Client: The target is the type II toxin-antitoxin system VapC family toxin from Brevundimonas, and the binder is a 64-residue miniprotein.
Target sequence: MTGYVIDASVFIAGLVEEDQTQTARALLIDAEVSGAVAPGHVLLEVMNGLLMKERRGFIDRAYREEALNRFLGYGLRLDTARQPGAAHRRTMDLADRHGLTVYDAAYLELAQREGLVLGSLDKALRRAALALGVDIAPR
Starting binder, the first reference: SKAEEFEKKVEEYFDNKLKELIKEYGGSPEFPEELSKLLEHKERSFRIFVPGAVYDEEYRKRKQ
All structures and outcomes discussed here are computed predictions, not assay results. Would F14P + R60Y, one mutation in each binder helix, be a step backward for this binder?

Consultant: Yes, predicted binding worsens by a wide margin, so the reference stays as it is. In the reference, binder Phe14 lies against target Ile29 and Val33, and binder Arg60 forms a salt bridge with target Glu17. The variant has no reliably placed interface to compare. Tyr60 cannot supply the lost positive charge, which may contribute, but the two effects can't be separated.

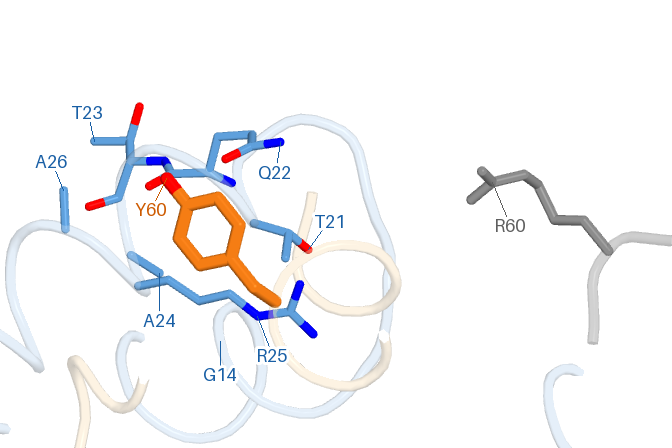
R60Y laid onto the earlier design's pose, old side chain gray and new one orange, near target residues Gln22 and Arg25 in blue. Dashes in these pictures mark polar contacts in a single prediction; only those that persist from model to model count as bonds in the text.

Client: For the F6Y + F49R variant, with position 6 in helix 1 and 49 in helix 2, indicate the direction of any change in binding to the target.

Consultant: Downward: binding is predicted to deteriorate greatly, and the reference is kept. Phe6 contacts target Gln22 and Arg25; Phe49 contacts Arg25, Leu28, Ile29 and Tyr74. The model can't settle on a pose for the variant. One plausible factor is that Arg49 would bring a positive charge to a site that includes target Arg25.

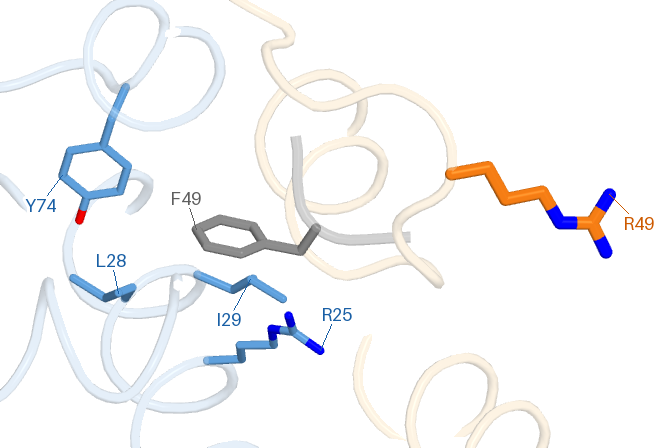
F49R laid onto the earlier design's pose, with target residues Arg25, Leu28, Ile29 and Tyr74.

Client: True or false: F14L + R44E, in helices 1 and 2, would boost the binder's affinity for the target.

Consultant: False; predicted affinity goes down sharply, and neither mutation is kept. Phe14 covers target Ile29 and Val33, while Arg44 has a salt bridge with target Glu32. Glu44 would put a negative charge where that attraction was, a likely source of repulsion. The new contacts themselves can't be read with confidence.

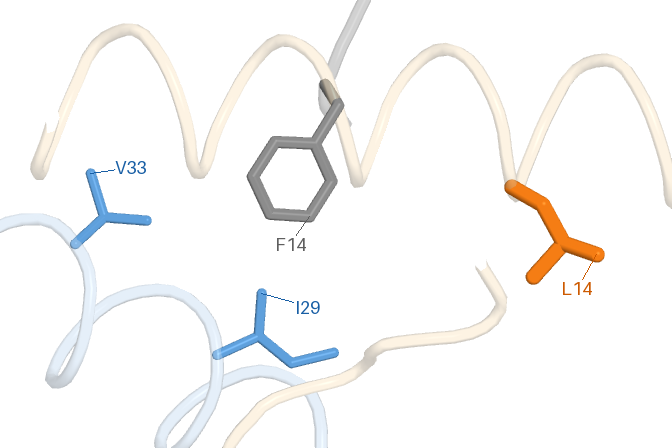
F14L laid onto the earlier design's pose, with target residues Ile29 and Val33.

Client: Does R44A + D56E, both in helix 2, favour binding or disfavour it?

Consultant: Disfavours it, strongly, in the predictions; the reference is unchanged. Arg44 pairs with target Glu32. Asp56 has a salt bridge with target Arg25 and a hydrogen bond to Tyr63, despite sitting near the like-charged Glu17. Ala44 gives up its charge; Glu56 keeps its own on a longer side chain, which may suit the site less well. Without a dependable pose, the blame can't be divided.

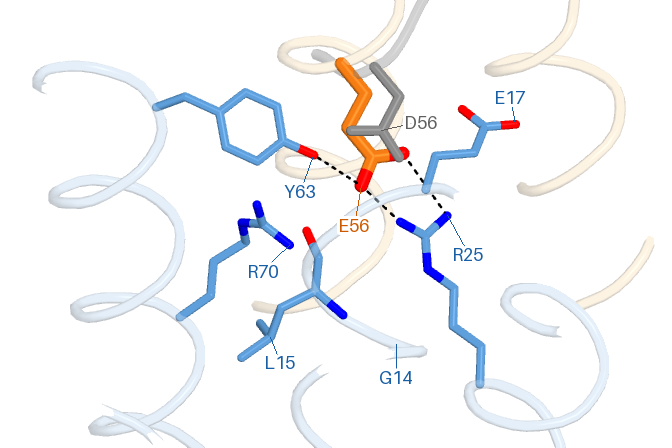
D56E, with target residues Glu17, Arg25 and Tyr63 among those drawn.

Client: Would V10S + Y55R, in helices 1 and 2, be a step backward?

Consultant: Yes, binding is predicted to worsen, and the reference stands. Val10 meets target Ile29, and Tyr55 lies against target Tyr63 and Glu66. Ser10 is more polar than Val10, probably a poorer match for Ile29. The variant's interface is too uncertain to show what Arg55 does.

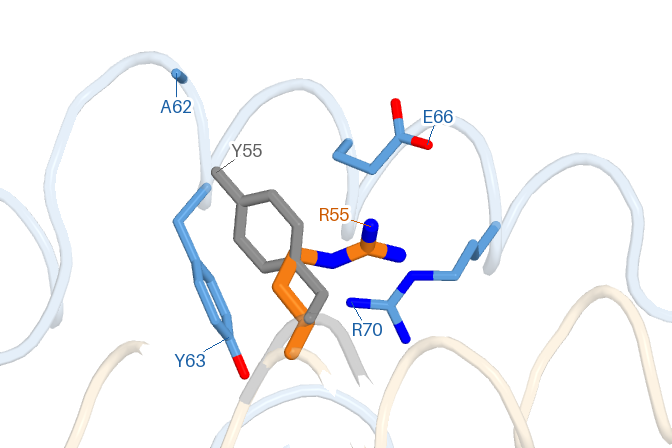
Y55R, with target residues Ala62, Tyr63, Glu66 and Arg70.

Client: For the H41M + F49Y variant, both mutations in helix 2, indicate the direction of any change in binding.

Consultant: Downward: a large predicted loss, so nothing is carried forward. His41 touches target Glu32 and Val33; Phe49 reaches Arg25, Leu28, Ile29 and Tyr74. Tyr49 stays aromatic but adds a polar hydroxyl, perhaps unwelcome beside Leu28 and Ile29. The pose is unreliable, and Met41 may matter as much.

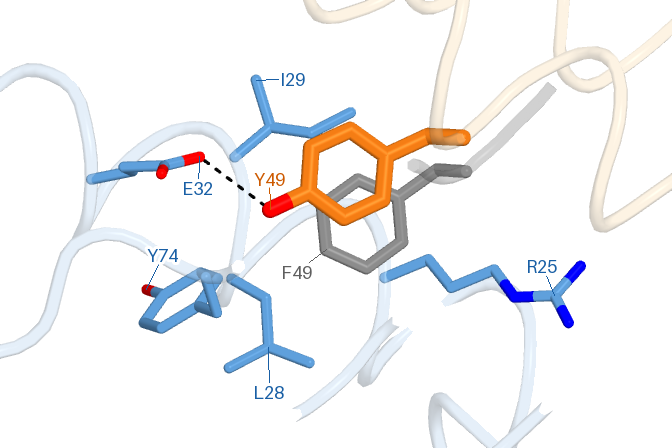
F49Y, with target residues Arg25, Leu28, Ile29, Glu32 and Tyr74.

Client: True or false: V10D + H41Y, in helices 1 and 2, would boost affinity for the target.

Consultant: False; predicted affinity falls heavily, and the reference remains. Val10 sits against target Ile29, and His41 against Glu32 and Val33. Asp10 would set a negative charge against the greasy Ile29, a probable mismatch. Tyr41's share is unknown, since the predicted complex is not well defined.

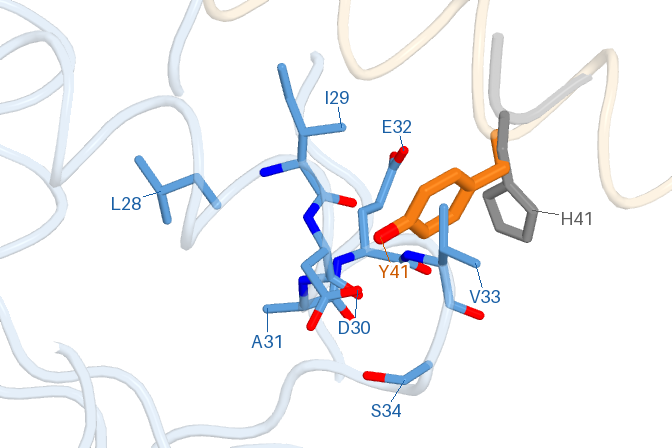
H41Y laid onto the earlier design's pose, with target residues Glu32 and Val33 among those drawn.

Client: Does F14A alone, in helix 1, favour binding or disfavour it?

Consultant: Disfavours it, by a large predicted margin, and Phe14 stays in the reference. With only one mutation, the effect belongs to this position. Phe14 covers target Ile29 and Val33; Ala14 is far smaller and probably leaves much of that surface uncovered, although no trustworthy pose confirms it.

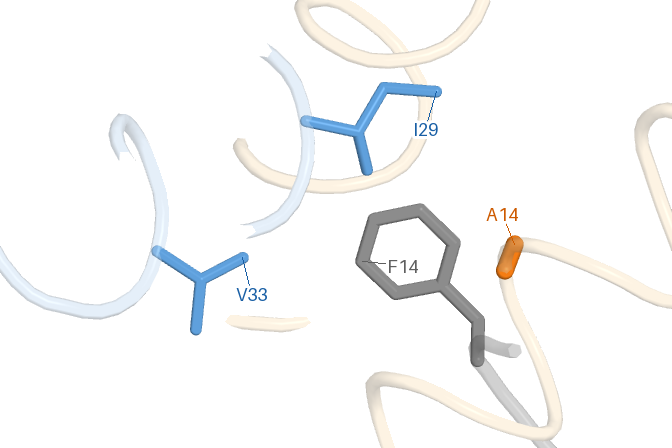
F14A laid onto the earlier design's pose, with target residues Ile29 and Val33.

Client: Would F6L alone, in helix 1, be a step backward?

Consultant: Yes, binding is predicted to worsen, and Phe6 is retained. Phe6 rests against target Gln22 and Arg25. Leu6 is still hydrophobic but has no aromatic ring, which may be what this spot misses. The new contacts are not predicted clearly enough to test that.

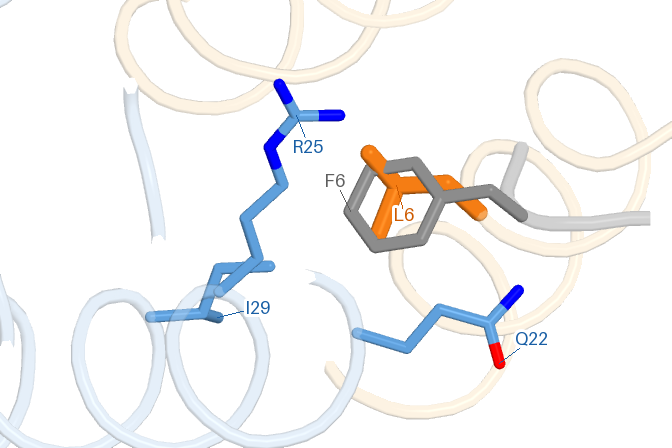
F6L, with target residues Gln22, Arg25 and Ile29.

Client: For the S45F + D56H variant, both in helix 2, indicate the direction of any change in binding.

Consultant: Downward: binding is predicted to deteriorate, and the reference holds. Ser45 touches target Ile29, while Asp56 pairs with Arg25 and hydrogen-bonds to Tyr63. His56 lacks the negative charge that answers Arg25, a likely cost. Phe45 is also much bulkier than Ser45, and with no firm pose the two can't be told apart.

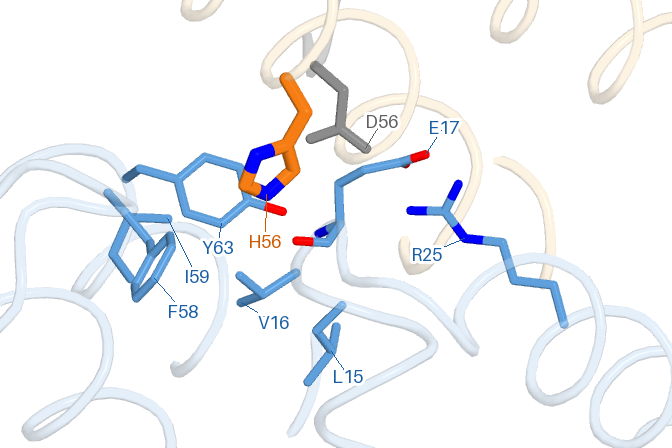
D56H, with target residues Glu17, Arg25 and Tyr63 among those drawn.

Client: True or false: R44V + G52V, both in helix 2, would boost affinity for the target.

Consultant: False; predicted affinity stays about level, so the reference is not replaced. Val44 still touches target Glu32 but loses Arg44's salt bridge. Gly52 has only marginal contact with Arg25 and Arg70, and Val52 keeps just the one with Arg70. Binder Tyr13 gains contact with target Val33, which may offset some of the loss.

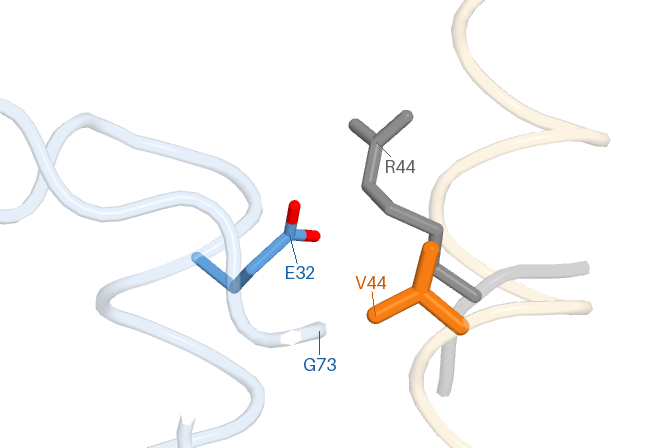
R44V, with target residues Glu32 and Gly73.

Client: Does R44Y + D56N, again in helix 2, favour binding or disfavour it?

Consultant: Disfavours it, with a large predicted drop; the reference is kept. Arg44 pairs with target Glu32, and Asp56 with target Arg25. Asn56 is close to Asp56 in size but uncharged, so a lost attraction to Arg25 is a reasonable suspect. Tyr44 changes too, and the interface can't be modelled confidently.

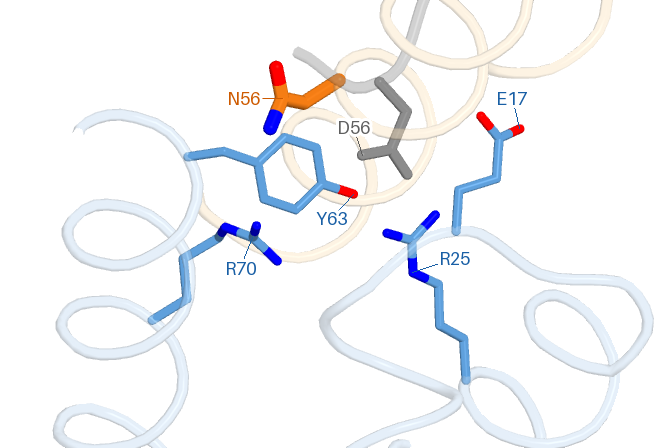
D56N laid onto the earlier design's pose, with target residues Glu17, Arg25, Tyr63 and Arg70.

Client: Would S45A + R60K, both in helix 2, be a step backward?

Consultant: No, a step forward: binding is predicted to improve, and both mutations enter the reference. Ala45 keeps Ser45's contact with target Ile29, and Lys60 keeps Arg60's salt bridge with Glu17. Binder Ile48 loses its contact with target Tyr74. The contacts don't explain the gain, though the less polar Ala45 may suit Ile29 better.

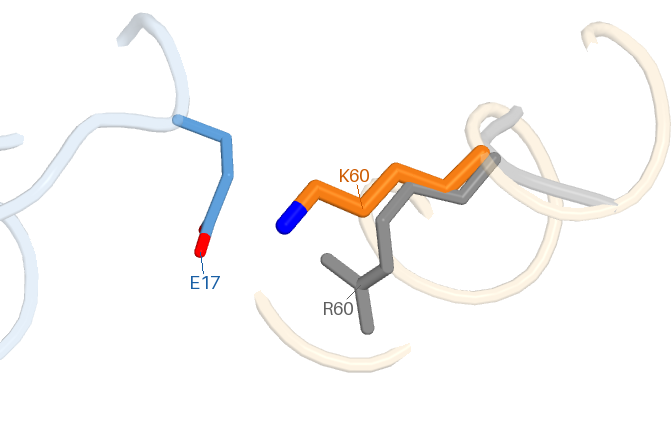
R60K, with target residue Glu17.

Client: On that new reference, for F6Y + Y55E, in helices 1 and 2, indicate the direction of any change in binding.

Consultant: Downward: predicted binding worsens, and the reference stays put. Tyr6 keeps Phe6's contacts with target Gln22 and Arg25. Glu55 loses Tyr55's contacts with Tyr63 and Glu66, gaining a salt bridge with Arg70 but sitting near the like-charged Glu66. That repulsion may contribute. Binder His41 gains a hydrogen bond to target Glu32, and Ile48 regains Tyr74, yet neither rescues the prediction.

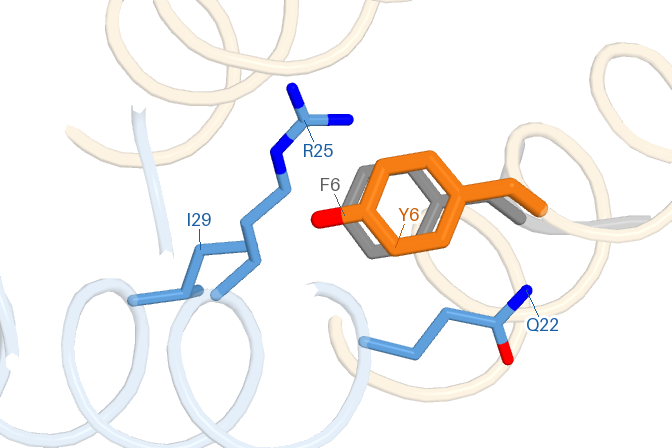
F6Y, with target residues Gln22, Arg25 and Ile29.

Client: True or false: K2F + F49W, in helices 1 and 2, would boost affinity for the target.

Consultant: False; affinity is predicted to stay about level, and neither mutation is adopted. Phe2, like Lys2, makes only slight contact with target Gln22. Trp49 keeps all of Phe49's contacts, with Arg25, Leu28, Ile29 and Tyr74, and adds Leu15. The site appears to accept a larger aromatic side chain without a clear benefit.

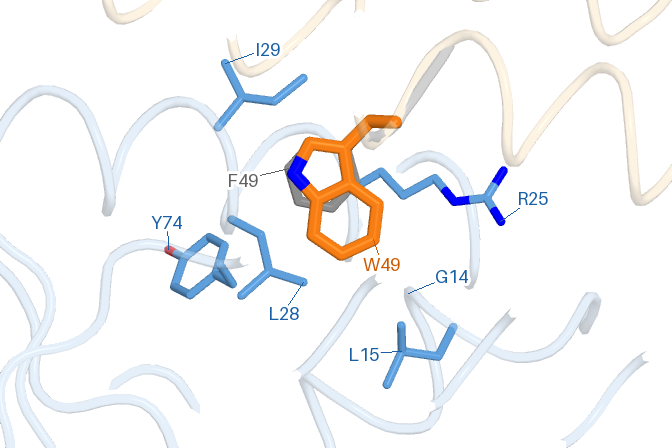
F49W, with target residues Leu15, Arg25, Leu28, Ile29 and Tyr74 among those drawn.

Client: Does F14L by itself, in helix 1, favour binding or disfavour it?

Consultant: Disfavours it, with a large predicted loss, so Phe14 remains. This isolates a mutation seen earlier beside R44E. Phe14 contacts target Ile29 and Val33. Leu14 is hydrophobic too, so hydrophobicity alone seems insufficient; the smaller, non-aromatic side chain may fill the site poorly. The pose is too uncertain to check.

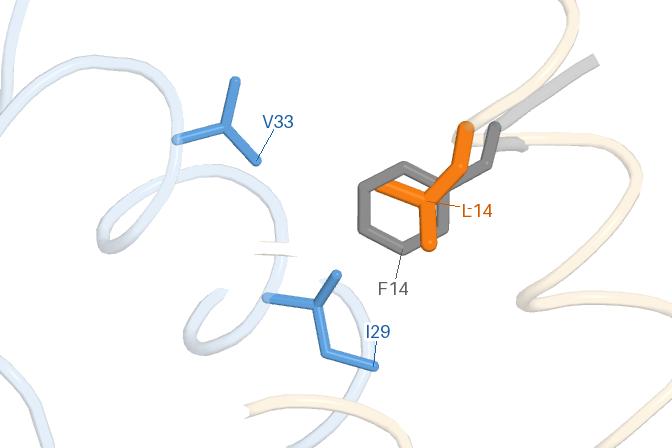
F14L, with target residues Ile29 and Val33.

Client: Would Y59D + K60L, at neighbouring positions late in helix 2, be a step backward?

Consultant: No, a step forward: binding is predicted to improve, and both mutations join the reference. Tyr59's side chain had hydrogen-bonded to the backbone of target Asp60 and touched Asp60 and Tyr63; Lys60 had paired with Glu17. Asp59 and Leu60 make no steady contact. Elsewhere, binder Lys2's backbone gains a hydrogen bond to Gln22, His41 gains one to Glu32, and Ile48 regains Tyr74. Tyr55 loses Tyr63 and Glu66, while Asp56 is no longer close to Glu17. This mixed exchange doesn't clearly explain the result.

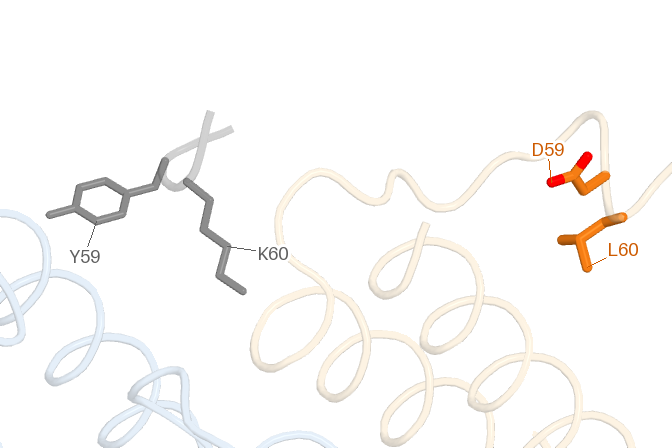
Y59D and K60L, the old binder laid onto the new pose, with no target residue close enough to be drawn.

Client: For P51G alone, in helix 2, indicate the direction of any change in binding.

Consultant: Upward: binding is predicted to improve, and Gly51 enters the reference. Pro51 rested against target Arg70, which Gly51 only grazes. Binder Tyr55 recovers Tyr63 and Glu66, and Asp56 is again near Glu17. The backbone hydrogen bonds from Lys2 to Gln22 and from Phe49 to Arg25 disappear. Contacts alone don't settle the cause; glycine's freer backbone may help the helix adjust.

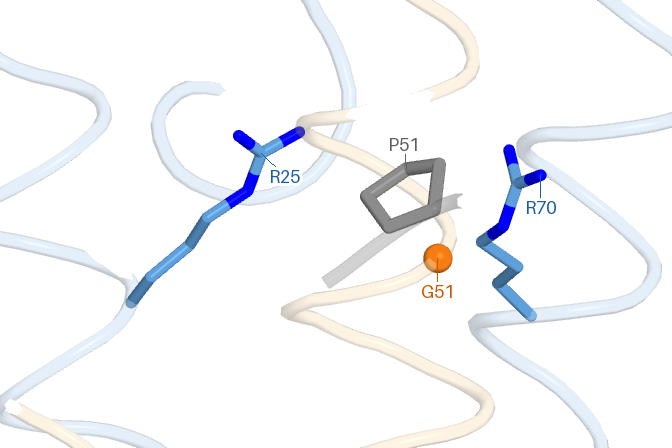
P51G, with target residues Arg25 and Arg70.

Client: Which design is the overall best, and how does it compare with the start?

Consultant: The current reference, carrying S45A, P51G, Y59D and R60L relative to the start. It is predicted to be far better than the starting design, with a confidently modelled interface.
Best design: SKAEEFEKKVEEYFDNKLKELIKEYGGSPEFPEELSKLLEHKERAFRIFVGGAVYDEEDLKRKQ

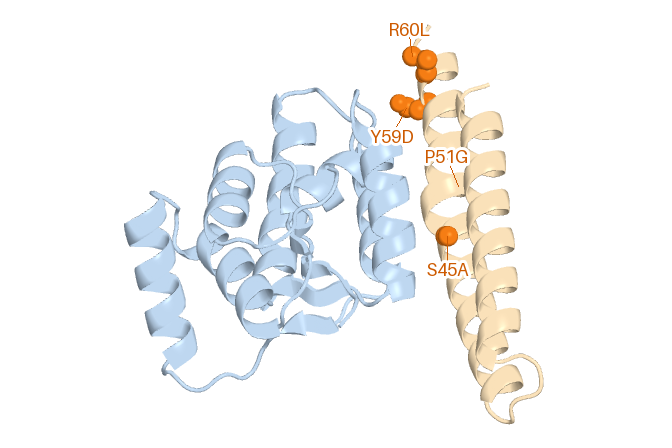
The whole complex, target pale blue and binder pale orange, with the side chains that differ from the start as orange spheres.

Client: What does this target want from a binder?

Consultant: The predictions favour aromatic side chains in three places. Phe14, against target Ile29 and Val33, has the firmest case: Leu and Ala each fail there alone. Phe6, by Gln22 and Arg25, is preferred over Leu; Tyr keeps its contacts but appears only in losing pairs. At 49, Phe works and Trp looks tolerable, whereas Tyr and Arg appear only in losing pairs.

Val10 should probably stay hydrophobic against Ile29, and position 45 small; Ala is in the best design. Asp56 seems worth keeping to answer Arg25, since Glu, His and Asn all fall in losing pairs. The same caution protects Tyr55 and His41. Arg44 pairs with Glu32, but Val's level result suggests that the salt bridge is not essential; a negative charge there is best avoided.

Late in helix 2, direct contacts look less important: Asp59 and Leu60 came in together with a predicted gain. Gly51 is favoured over Pro on its own evidence. Tyr13 and Ile48 also line the predicted interface, but neither was varied, so their preferences remain open. Above all, avoid shrinking Phe14 or putting charge against Ile29.